Interviewer: The target is a DUF4279 domain-containing protein from Cytophagales.

Target sequence: MPAAHSYVYFALQGHDFDPAEVTRRLGTEPTAAWRRGDKLRYNPSAKYACWQWQTRPAALLLDELVTQVVARFEDHAPAIVGLKQQFGLDSVLEIVLYVDVNDEAPAPALGHDLRTISFLYRTQTTTDVDIYRYDSREEE

Starting minibinder: MLKLKAKNYKELKKDFEILGVELAKDQDGDPVIEFEVVDENGEEYVVIVRPKSSDLTHLLKIDFEVIDVFPASEQ

In silico complex, binder last:
Amino acid sequence: MPAAHSYVYFALQGHDFDPAEVTRRLGTEPTAAWRRGDKLRYNPSAKYACWQWQTRPAALLLDELVTQVVARFEDHAPAIVGLKQQFGLDSVLEIVLYVDVNDEAPAPALGHDLRTISFLYRTQTTTDVDIYRYDSREEE
Amino acid sequence: MLKLKAKNYKELKKDFEILGVELAKDQDGDPVIEFEVVDENGEEYVVIVRPKSSDLTHLLKIDFEVIDVFPASEQ
């Protein structure tokens, strides 16, 4: 069974905007960015523009992955709000969680500390969790 | 450009070592699976497939259709 590791990203999404403006205003590089109409991995033409920063997939606790994102962006909260207002963007903290259904594996824990909650509230950022179940004991 | 006819994980393993997997959704919310693979020459590729099942828990038993293959250097 190949490895599947959880990850977290922060994204700014809108109908159409120049992601380079987000990079310039935040002073930080995205891990991925595209404009509406761009060819994407899974789509021949993107339906909306996006600027995102994603943790590397890792065998870490979820709160550690969330903290990597919050630590990177929390000092930029005023700029994020300004960008959202100027370009009509939505912001999201996305958690992609892989849960091993092997009954000897501990269930993952997910919670947000007050630091994370403050960042989400100050930037008006929604959070979402995509949960994928897998079986680490699966054999051919 | 690159063409691959594998219809499941077992067939994919015939030509590649599987380094990693990612489960994702396209912009329509439809499931896709990415495989990071390496061939016998050490060349790494990304293989994108559309699963033929909505239950992705048992990845080794899912049939799929390969929809794209490209060198990892192009991502």

Designer: All structures and binding outcomes here are computed, not measured.

Interviewer: Does A24V outperform the starting design?

Designer: No, they are predicted to perform alike. On the binder's first strand, alanine and valine both rest against target Y42, and the extra bulk brings no apparent benefit.

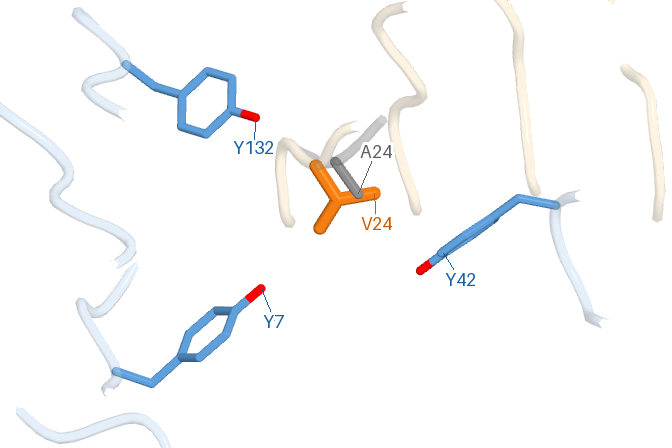
A24V near target Y7, Y42 and Y132, with the old side chain gray, the new one orange and target residues blue. Here and below, any dashes link polar atoms that lie close in one sampled model; a bond that most other predictions lack is treated as absent in the text.

Interviewer: Rank V46W against the current lead: which binds more strongly?

Designer: Neither; the predictions look equivalent. On the third strand, tryptophan leans on target R41, which valine only grazed. Binder E34 loses its packing there, so this may be an even trade.

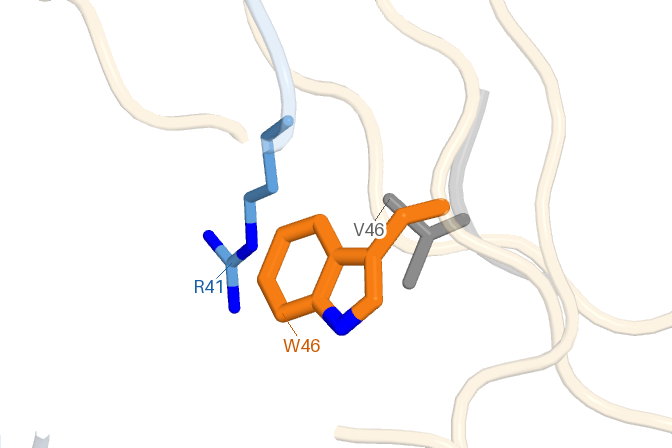
V46W beside target R41.

Interviewer: Quick check on L23I+Q27E+T57D+L60G: gain, loss or wash?

Designer: A predicted wash, with a shifted pose. I23 pairs backbones with target A3, and E27 moves toward target W34 and Y42. In the long loop, D57 forms a salt bridge with target R133 but drops the backbone bond to D135, while G60 gives up leucine's packing. These changes may cancel.

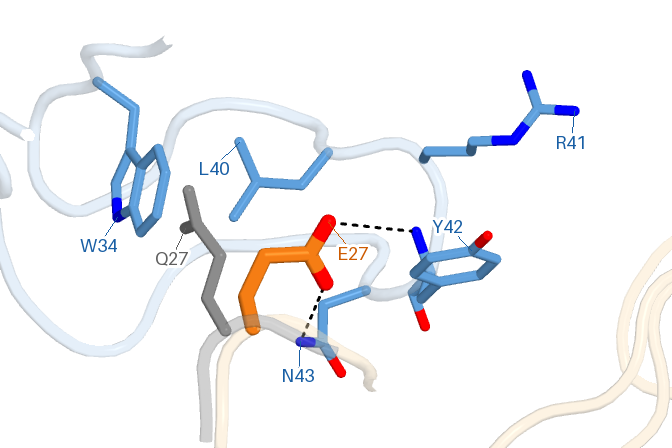
Q27E near target W34, L40 and Y42, with the old binder laid onto the new pose.

Interviewer: Does L23F+A24V beat the current lead?

Designer: No, they are modelled as comparable. Like leucine, F23 lies against target Y98 and Y132 and keeps the backbone bond to Y98. V24 still meets target Y42.

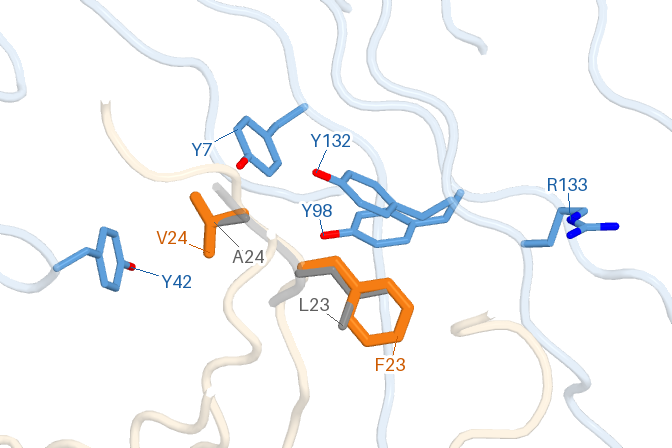
L23F+A24V near target Y42, Y98 and Y132.

Interviewer: Which ranks higher, Q27Y+D28T+L56F+L60A or the current lead?

Designer: The lead is predicted to bind more strongly, and the variant has no reliable placement. The mutations replace Q27, nestled in the target's L40–Y48 loop, remove D28's salt bridge to target K47, and alter the long loop. No single cause stands out.

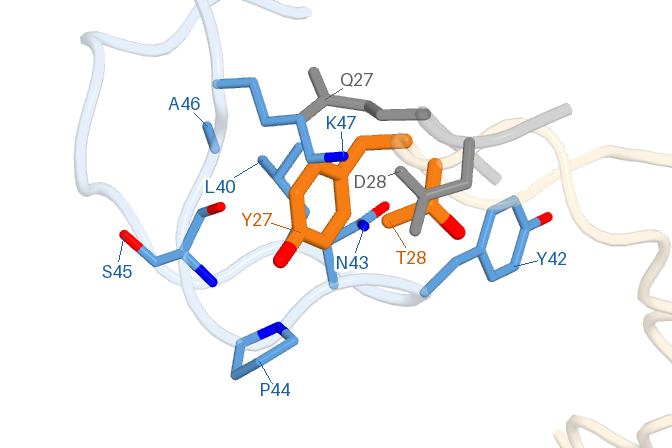
Q27Y+D28T near target L40, N43 and K47, laid onto the earlier pose.

Interviewer: L23I alone: gain, loss or wash?

Designer: A computed wash. Isoleucine keeps leucine's contacts with target Y98 and Y132, suggesting these rings accept several hydrophobic shapes.

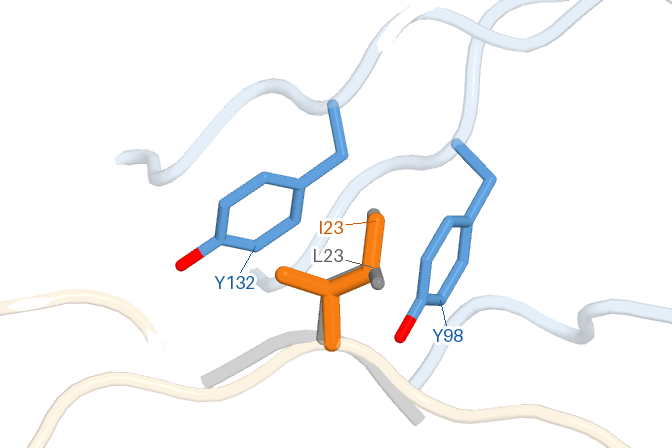
L23I beside target Y98 and Y132.

Interviewer: Does D28N+E34L outperform the current lead?

Designer: No, it is predicted to underperform, and its docking is uncertain. Loop residue D28 paired with target K47, while second-strand E34 paired with target R41 and hydrogen-bonded to Y42. Neutral replacements cannot form those salt bridges, a plausible reason for the loss.

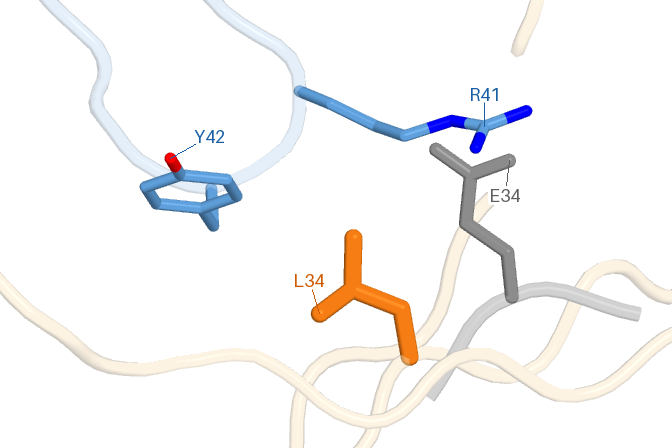
E34L beside target R41 and Y42.

Interviewer: How does V21F+D26E+Q27P+L59G rank?

Designer: The lead looks stronger in the predictions, which cannot place this variant dependably. V21 touched target P2, L59 touched M1, and D26 was peripheral. Proline lacks both glutamine's polar side chain and a backbone NH, so it may disrupt binder 27's hydrogen bonds, though it is not tested alone.

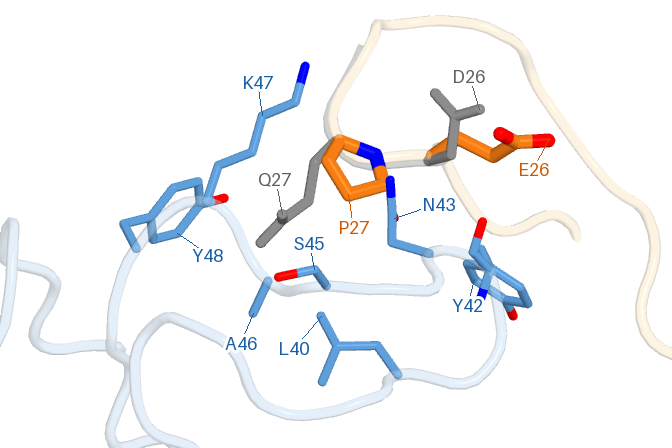
Q27P and D26E near target Y42, N43 and K47, laid onto the earlier pose.

Interviewer: Quick check on V46D?

Designer: A predicted wash. Aspartate adds a salt bridge to target R41, but binder E34 again loses its packing there. The two acids may simply share one arginine.

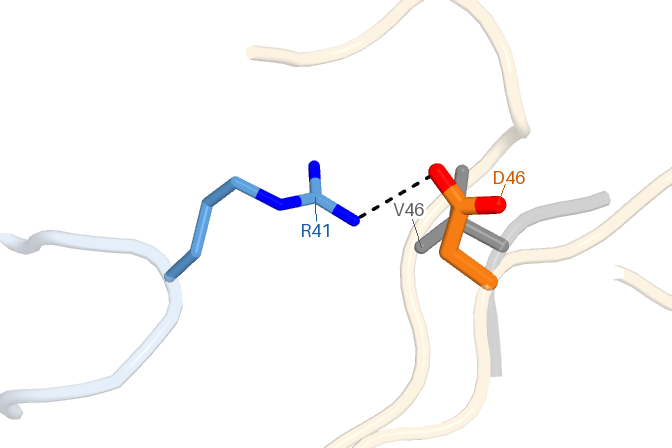
V46D beside target R41.

Interviewer: Does E22F+K61R improve on the current lead?

Designer: No, their predicted binding is similar. On the first strand, phenylalanine loses glutamate's hydrogen bond to target Y7 and finds no lasting partner. In the long loop, R61 gains a backbone bond to target E138, perhaps compensating.

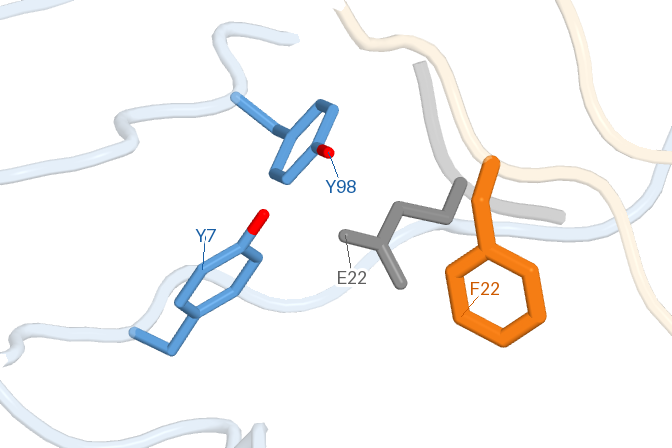
E22F near target Y7 and Y98.

Interviewer: Rank A24L+T57S against the current lead.

Designer: The lead is expected to bind better; the variant's position is unresolved. Leucine may crowd target Y42, where alanine and valine fit. Serine lacks the methyl of T57, which sat against target V101, R133 and Y134. Either could matter.

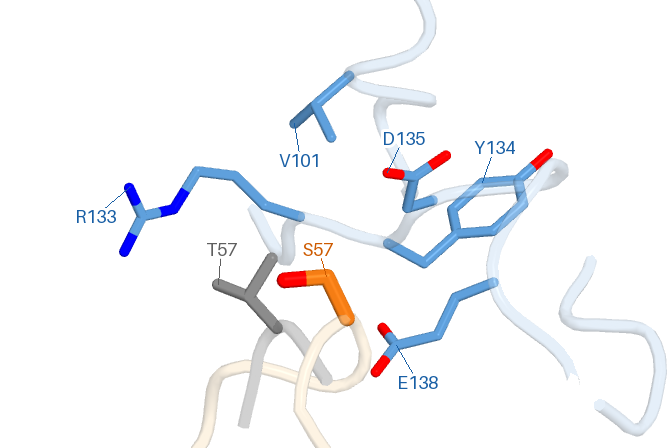
T57S near target V101, R133 and Y134.

Interviewer: L23F+L60V: gain, loss or wash?

Designer: A predicted gain, making this the current lead. F23 keeps leucine's contacts. V60 touches only target E138 and loses its backbone bond, but binder H58 now hydrogen-bonds to and rests against E138. That loop adjustment may help, although neither mutation is tested alone.

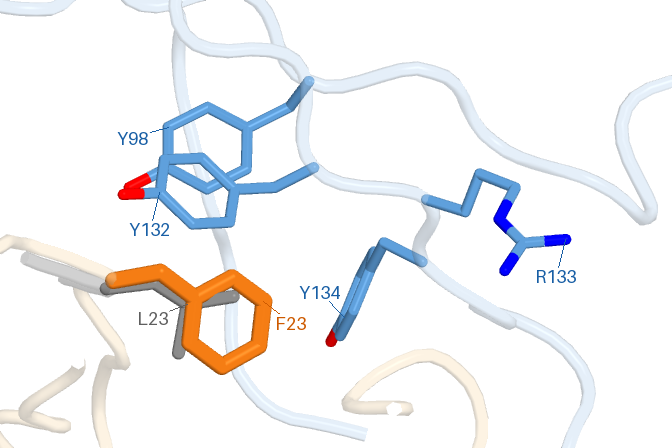
L23F beside target Y98 and Y132.

Interviewer: Does Q27D+V60I outperform that lead?

Designer: No, it underperforms in the predictions. The shorter aspartate still bonds to target N43 and K47, but loses glutamine's packing with L40, A46 and Y48. I60 regains a backbone bond to target E138, so I suspect the lost reach at 27.

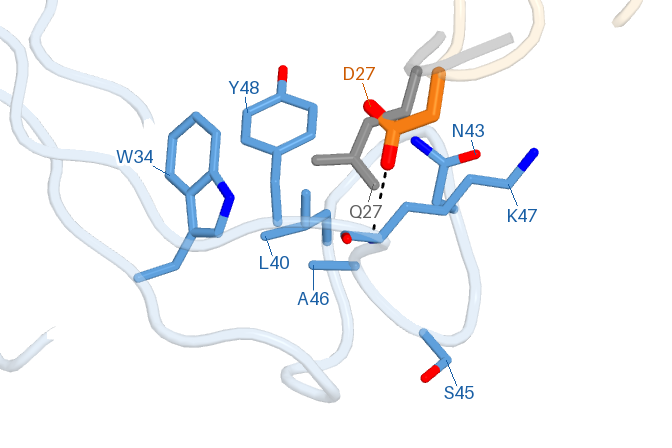
Q27D near target L40, N43, K47 and Y48.

Interviewer: Which binds more strongly, K13Q+E22Y+R50Q+F70A or the current lead?

Designer: The lead, by prediction; no trustworthy pose emerges for the variant. Helix residue K13 loses the charge that paired with target E140, and fourth-strand F70 loses the ring that met target R41. E22's bond to target Y7 and R50's slight touch on Y42 are also at stake, so the cause is unclear.

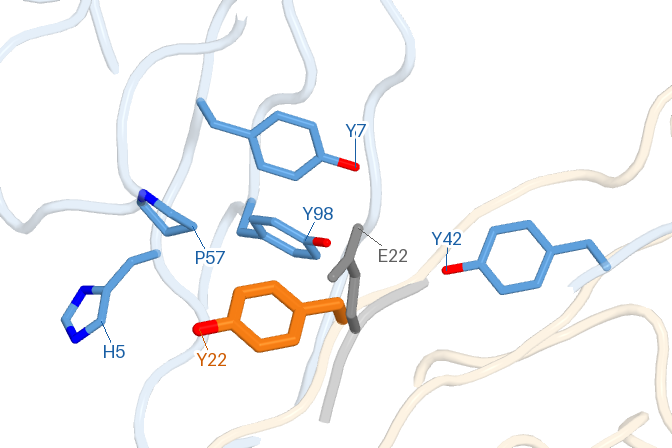
E22Y near target H5, Y7 and Y98.

Interviewer: Quick check on V21A+Q27P?

Designer: A large predicted loss, without a credible docking. V21 touched target P2 and paired backbones with A3, a pairing alanine could keep. Proline again replaces Q27 against the target's loop, making it the likelier culprit.

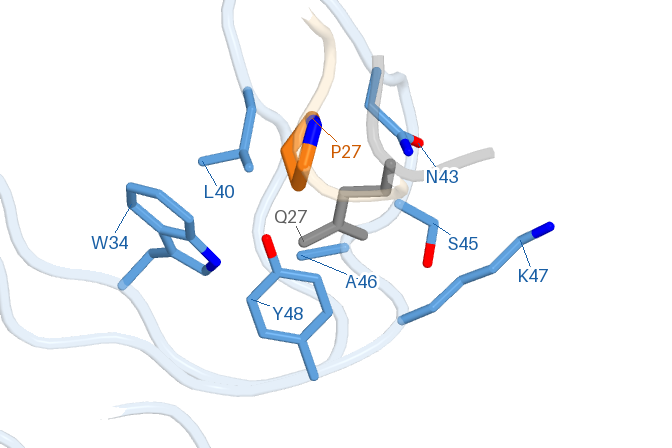
Q27P near target N43, K47 and Y48.

Interviewer: Does A24V+K25N+I48Y+L56W beat the current lead?

Designer: No, it is predicted to do far worse, with no settled pose. A24V was tolerated earlier. N25 cannot make lysine's salt bridge to target D130, while the larger rings may crowd target R41 and Y42 at binder 48, or Y132 and R133 at binder 56.

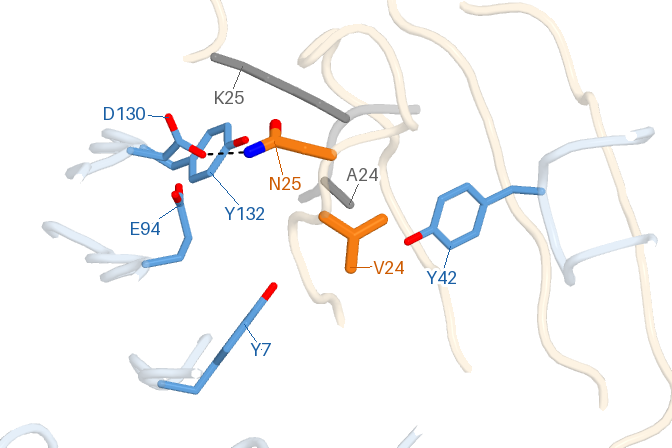
K25N and A24V near target Y42, D130 and Y132.

Interviewer: Rank V21A+F23I+V60L+K61Q against the current lead.

Designer: The variant is predicted to be far stronger and becomes the lead. A21 and I23 both pair backbones with target A3, and I23 contacts A4, Y98 and Y134. Binder K25 gains packing with target V96 and Y132. L60 recovers its backbone bond to target E138, while Q61 stays peripheral. L23I alone changed little, so the first strand's new seating probably depends on the combination.

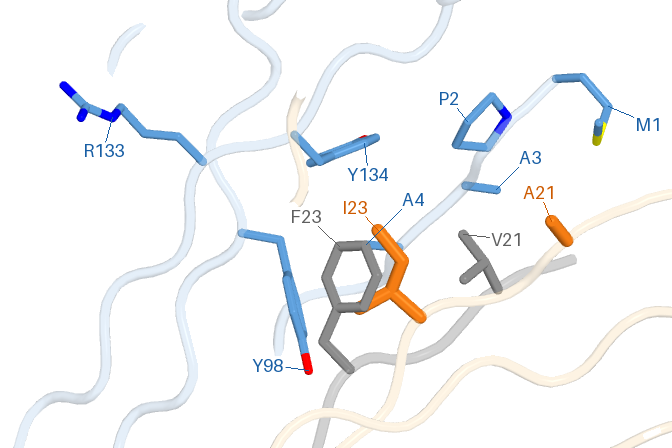
F23I and V21A near target A3, A4, Y98 and Y134.

Interviewer: I62M: gain, loss or wash?

Designer: A computed gain, and it carries forward. Neither residue at this loop position makes lasting contact with the target, so contacts do not explain it.

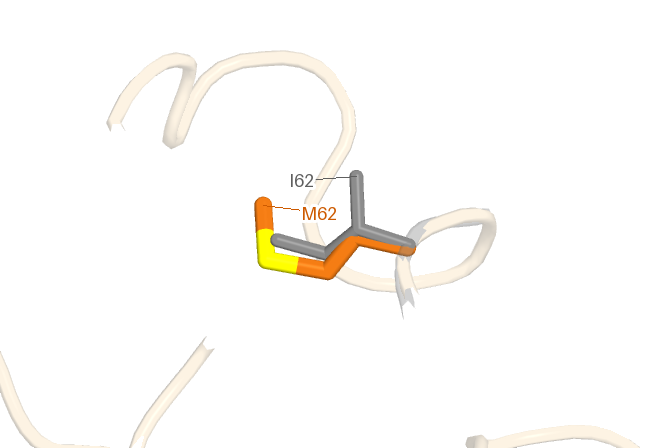
I62M, with no target residue close enough to draw.

Interviewer: Does L59R+I67Y outperform the current lead?

Designer: No, its predicted binding is far worse. R59 trades leucine's packing with target P2 for a hydrogen bond to its backbone and contact with M1. Fourth-strand Y67 presses on target Y42, which isoleucine only brushed. Binder A21 and I23 both lose their pairing with target A3, which may outweigh the additions.

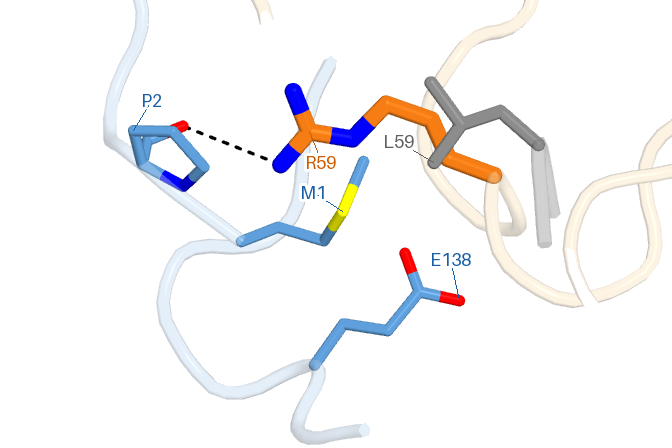
L59R near target M1, P2 and E138.

Interviewer: Which design comes out best?

Designer: The I62M lead, predicted to bind far better than the start, with a confident interface. It differs from the start by V21A+L23I+K61Q+I62M.

Final sequence: MLKLKAKNYKELKKDFEILGAEIAKDQDGDPVIEFEVVDENGEEYVVIVRPKSSDLTHLLQMDFEVIDVFPASEQ

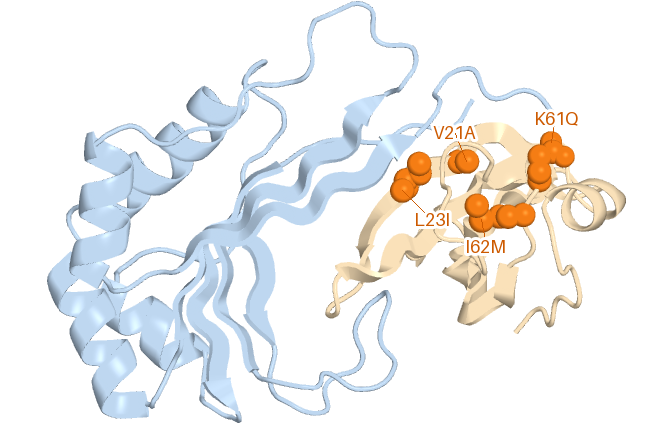
The final complex, with the target pale blue, the binder pale orange and changed side chains as orange spheres.

Interviewer: What does this target want from a binder?

Designer: The predictions favor a first strand whose backbone pairs with target A3, with alanine at binder 21, isoleucine at 23 against target Y98 and Y134, and a small residue at 24 against Y42. They favor glutamine at binder 27, reaching the target's N43–Y48 loop, and keeping binder T57 by target Y134 and L59 and L60 along target P2 and E138. Methionine at binder 62 helps for unexplained reasons.

The best model also keeps complementary charges: binder K13 with target E140, K25 with D130, D28 with K47, and E34 with R41. They disfavor proline or aspartate at binder 27, neutralizing those charges, and added bulk around target Y42, though these warnings all come from combined mutations. Extra contact with target R41 from binder 46 brings no predicted benefit.